Nanobody substitutions against an LpdD-like chaperone-like domain

The starting design is a 116-residue nanobody (VHH) modelled against an LpdD-like chaperone-like domain-containing protein from Desulfitobacteriaceae. The structures and every change in binding described here are computed, not measured.

Target sequence: MWQGQEGEGRCLLTLILTDTGNGIHGLLTGGEKPHIGGVVLALPRPSLSGGGWSSDVYITPVPGHKDVDVARTAAETLARELRLPVAITAGIHSDHLCPEELSKIICHCNTLTSSALAFFKNKN

Starting nanobody: QVQLQESGGGLVQPGGSLRLSCAASGDVSSINVVGWYRQSPGKQRELVATITSSGRTFHVYSVKGRFTISRENAKNAWYLQMNSLKPEDTGVYYCHAVFRNFDDSWGQGTQVTVSS

Numbering runs sequentially along each chain rather than following an antibody scheme. The nanobody lies along the target's C-terminal helix, roughly N110 to K121, touching it with all three CDRs and with framework residues Y37 and L47. CDR2 also meets the target's N-terminal strand around W2 to E6, while CDR3 reaches target T77 on a neighboring helix. Each candidate carries a substitution in the nanobody and is compared with the incumbent, the best design so far.

1. D104K reverses the charge of a CDR3 aspartate that forms a salt bridge with target K121. Following this substitution, the nanobody is predicted to bind far less tightly. The lysine finds a new partner in target E81, but it sits close to target K121, and the binder's F102 loses contact with target L117. Trading attraction for repulsion probably costs more than the new bridge repays.

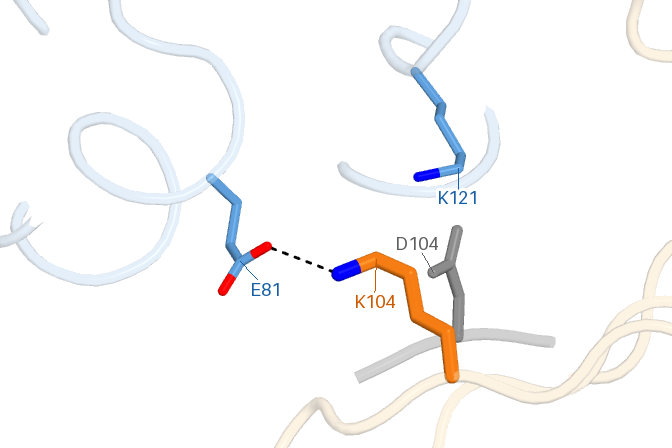
D104K with target E81 and K121, showing the old side chain in gray, the new one in orange and target residues in blue. The close-ups each come from a single predicted structure, whose polar contacts are dashed; the text goes by what most predictions agree on, which may be fewer bonds.

2. F99L trims a CDR3 phenylalanine that only grazes target S114. Once it is made, the modelled interaction is strengthened, and this candidate becomes the incumbent. Leucine grazes the same serine, so the contacts do not explain the gain.

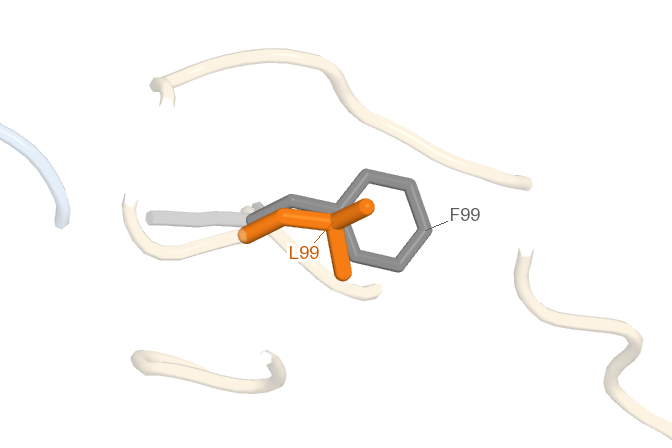
F99L, with no target residue near enough to be drawn.

3. F102L makes the same exchange further along CDR3, where the ring rests against target T77, N110, T113 and L117. With leucine here, the predicted hold loosens sharply. The candidate cannot be placed on the target with confidence, which suggests that the broad ring helps anchor the loop between the two helices.

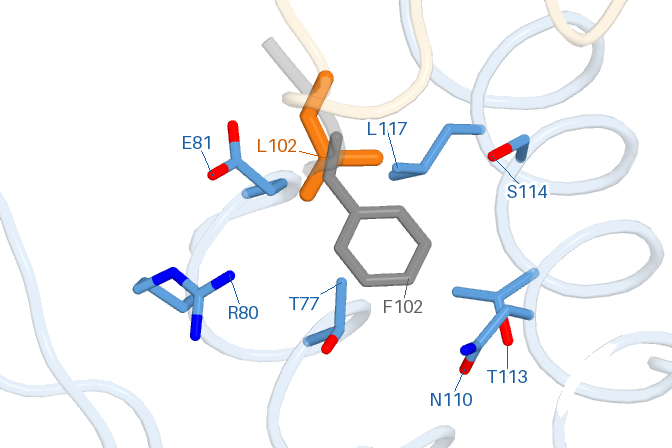
F102L with target T77, N110, T113 and L117 among the residues drawn.

4. T52H replaces a CDR2 threonine that hydrogen-bonds to target E6 and nestles against both E6 and T111. It seems to hurt predicted binding badly, and no reliable binding mode emerges. Histidine can donate a hydrogen bond, but its ring is probably too bulky for this spot.

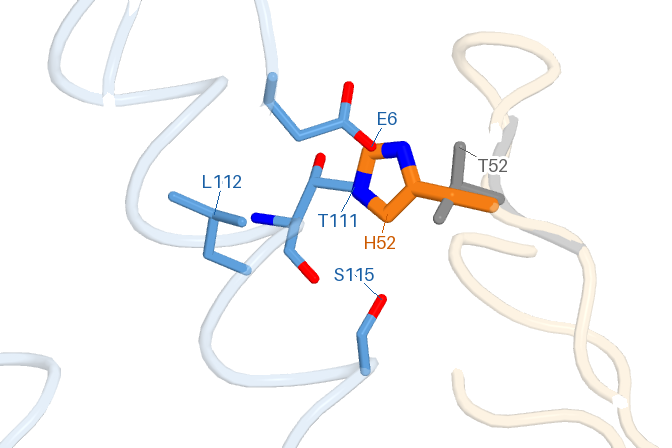
T52H laid onto the earlier design's pose, with target E6, T111, L112 and S115.

5. F102E puts a carboxylate in place of the ring lying between target T77 and L117. For this variant, predicted affinity falls steeply and the docking is uncertain. Glutamate offers little nonpolar surface, and shielding its charge from water would likely be costly.

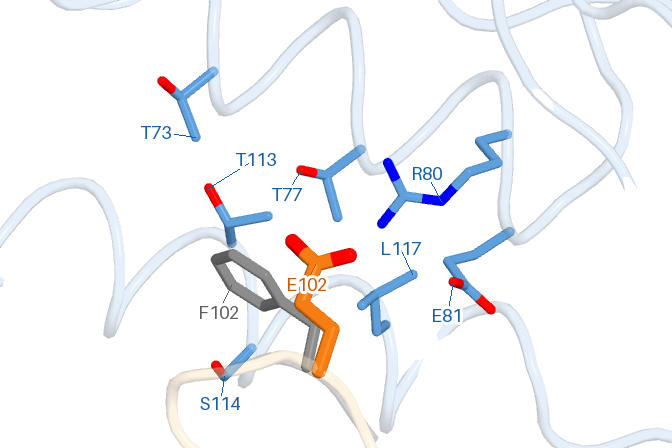
F102E laid onto the earlier design's pose, with target T77, R80, E81 and L117 among its surroundings.

6. F102A cuts that same phenylalanine, which also covers target N110 and T113, back to a methyl group. The outcome is a strongly destabilized complex in the prediction, again without a trustworthy pose. Alanine adds neither charge nor bulk, so losing the ring appears to be damaging in itself.

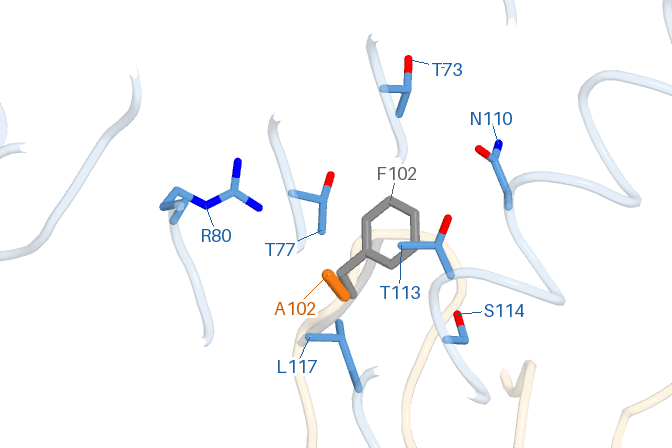
F102A laid onto the earlier design's pose, near target T77, N110, T113 and L117.

7. T52V swaps a hydroxyl for a methyl on the threonine that bonds to target E6. After this substitution, the nanobody is expected to bind much less tightly, and its position on the target is unresolved. Valine has almost the shape of threonine, so the missing hydrogen bond is the likely cause.

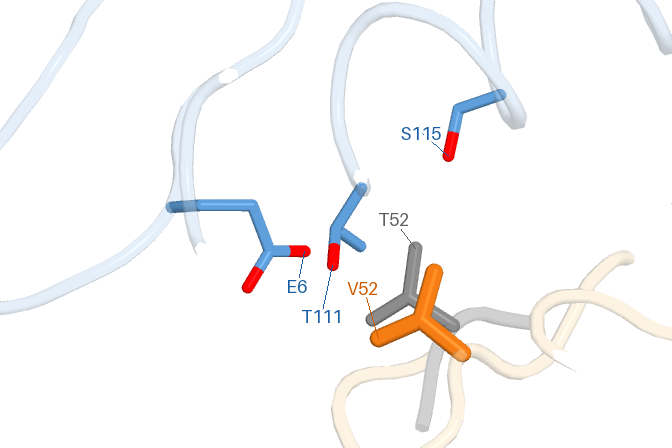
T52V with target E6, T111 and S115.

8. T52N offers target E6 and T111 an amide in place of the threonine's hydroxyl and methyl. With it, the predicted interaction is roughly preserved, and the incumbent keeps its threonine. Asparagine retains the hydrogen bond to target E6 and the contact with T111. A compact hydrogen-bond donor seems to be what this position needs.

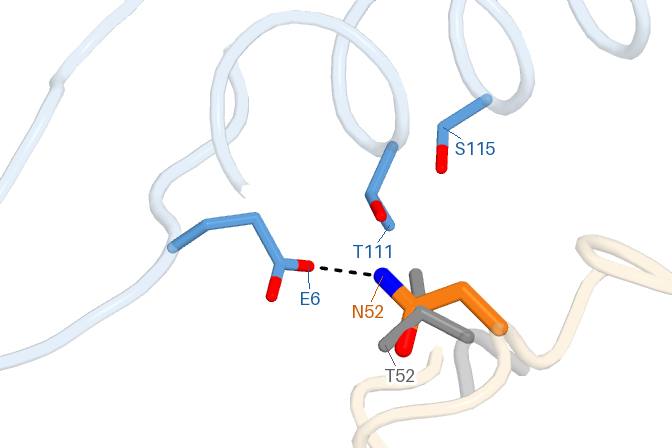
T52N with target E6, T111 and S115.

9. F58Q replaces a CDR2 phenylalanine that, in the incumbent, leans on target F119. Provided glutamine is present, the modelled hold tightens, and the substitution is carried forward with F99L. The amide hydrogen-bonds to target W2 and to the backbone of Q3. These bonds to the N-terminal strand apparently outweigh the aromatic contact given up.

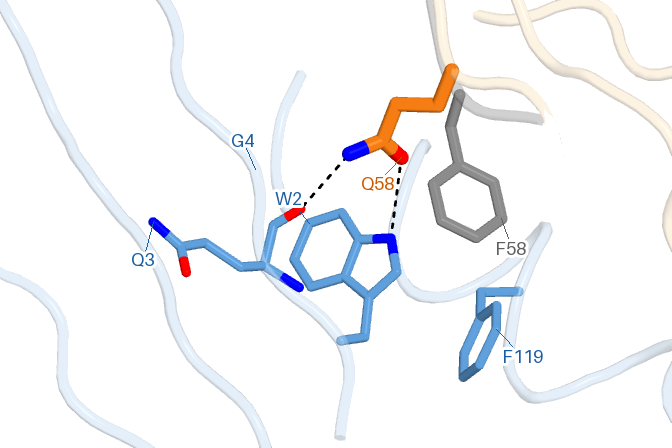
F58Q with target W2, Q3, G4 and F119.

10. V98Y enlarges a CDR3 valine that touches target S114. It seems to help predicted binding and joins F99L/F58Q in the incumbent. Tyrosine keeps that contact and extends along the helix to target L117 and A118. The binder's N32 lets go of target S114, and its V33 of target S115, but the wider coverage by the ring probably more than compensates.

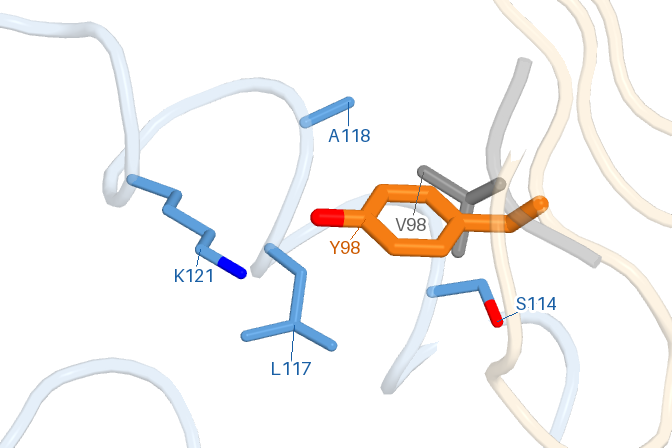
V98Y with target S114, L117, A118 and K121.

11. F102L returns on the F99L/F58Q/V98Y background, where the phenylalanine contacts target T73, T77, N110 and T113. Predicted affinity falls, plainly but less steeply than before. Leucine only brushes target T77, R80, S114 and L117. The binder's V33 regains target S115, while its Q44 loses target N124. The improved background may cushion the change, but leucine still seems too small to stand in for the ring.

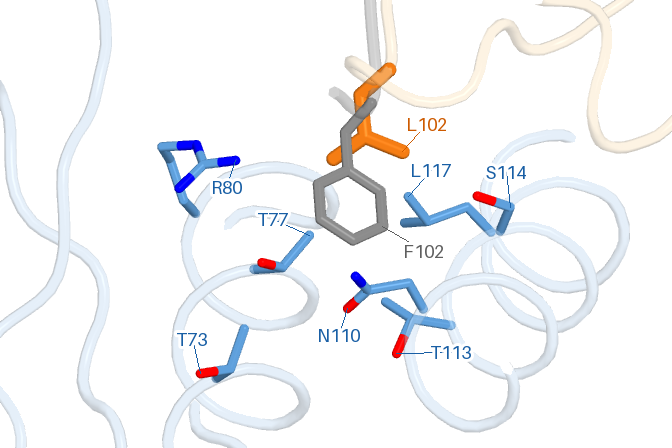
F102L with target T73, T77, N110 and T113 among the residues drawn.

12. R56L replaces a CDR2 arginine that lies along target Q5 and E6 and hydrogen-bonds to the backbone of Q5 and G7. The substitution greatly destabilizes the modelled complex. Leucine touches only target E6, although the binder's R45 picks up target N124. The likely loss is the guanidinium group, whose backbone bonds no hydrocarbon side chain can reproduce.

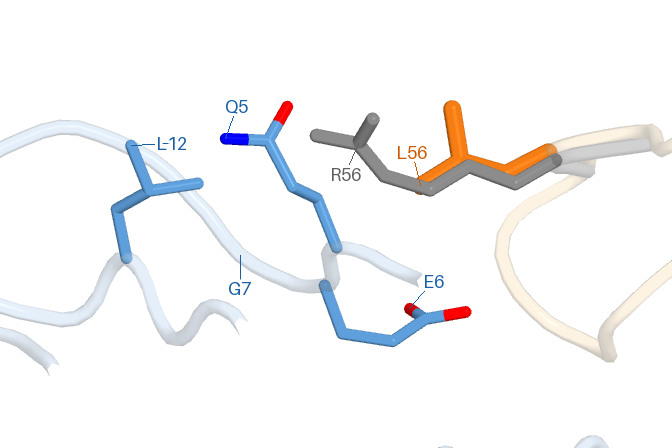
R56L with target Q5, E6, G7 and L12.

13. T50D introduces a charge at a CDR2 threonine in slight contact with target A118. The resulting nanobody is predicted to bind far less tightly. Aspartate merely skims target S115 and A118, while other contacts shift. The binder's Q58 trades its bond to the target Q3 backbone for one to the S115 backbone, and its L47 gains target A118. Its Y37 loses a hydrogen bond to target N122, and its Q44 no longer rests on target N124. A carboxylate without a compensating charge may be unsettling the interface.

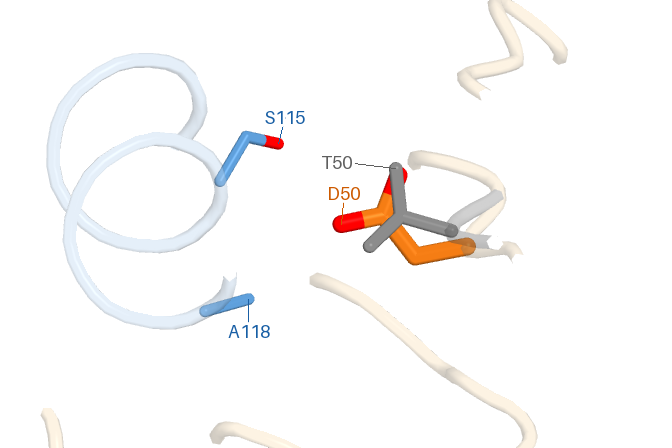
T50D with target S115 and A118.

14. T52R brings a positive charge to the threonine position beside target E6 and T111. Once arginine is in place, the predicted interaction is severely undermined, and no dependable pose is found. A salt bridge with target E6 looks attractive on paper, but arginine, like histidine, is probably too large.

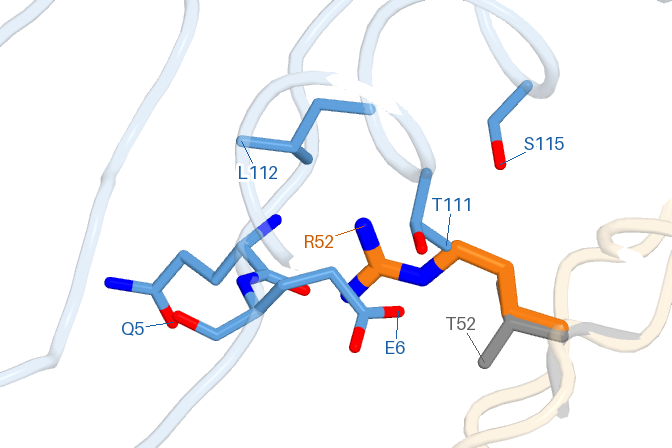
T52R laid onto the earlier design's pose, near target Q5, E6, T111 and S115.

15. V33E replaces a CDR1 valine seated against target S114. With glutamate there, the computed hold loosens drastically and the model cannot settle on a binding mode. A longer, charged side chain is presumably hard to accommodate against this uncharged stretch of helix.

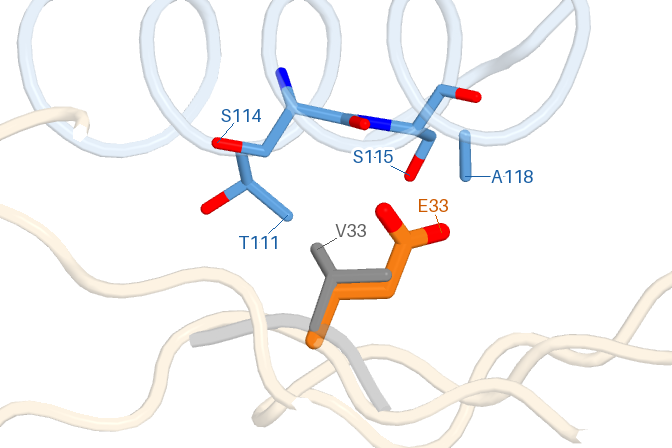
V33E laid onto the earlier design's pose, with target T111, S114, S115 and A118.

16. T50E puts a longer acid in place of the threonine that grazes target A118. It seems to hurt predicted binding considerably. Glutamate reaches target S115 and hydrogen-bonds to it, while the binder's W106 loses contact with target N122. Both acids fare badly here, suggesting that one hydrogen bond cannot pay for burying a negative charge.

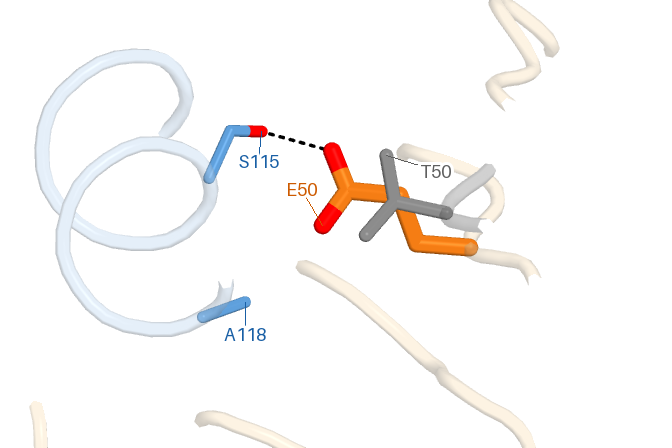
T50E with target S115 and A118.

The best design overall is F58Q/V98Y/F99L, which has a confidently modelled interface and is predicted to bind far better than the start.

Final nanobody: QVQLQESGGGLVQPGGSLRLSCAASGDVSSINVVGWYRQSPGKQRELVATITSSGRTQHVYSVKGRFTISRENAKNAWYLQMNSLKPEDTGVYYCHAYLRNFDDSWGQGTQVTVSS

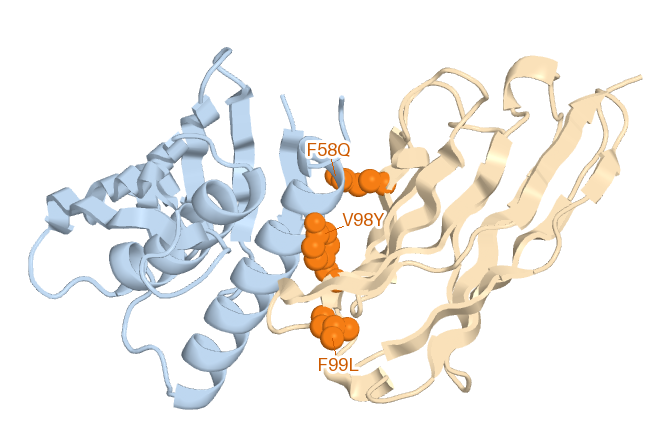
The final complex, with the target in pale blue, the nanobody in pale orange and the side chains of F58Q/V98Y/F99L as orange spheres.

For this target, the predictions favor a binder that covers the C-terminal helix with aromatic rings and holds the N-terminal strand with hydrogen bonds. In CDR3, that means F102 between the helices, Y98 over target S114, L117 and A118, and leucine rather than phenylalanine at 99, for reasons that remain unclear. In CDR2, it means a compact donor at 52, threonine or asparagine, for target E6, with R56 and Q58 bonding to the nearby target backbone. The binder's Y37, Q44, L47 and W106 contact the target's C-terminal end, though none was varied. The predictions argue against smaller or charged replacements at 102, bulky or nonpolar ones at 52, leucine at 56, acids at 33 or 50, and a positive charge at 104 beside target K121.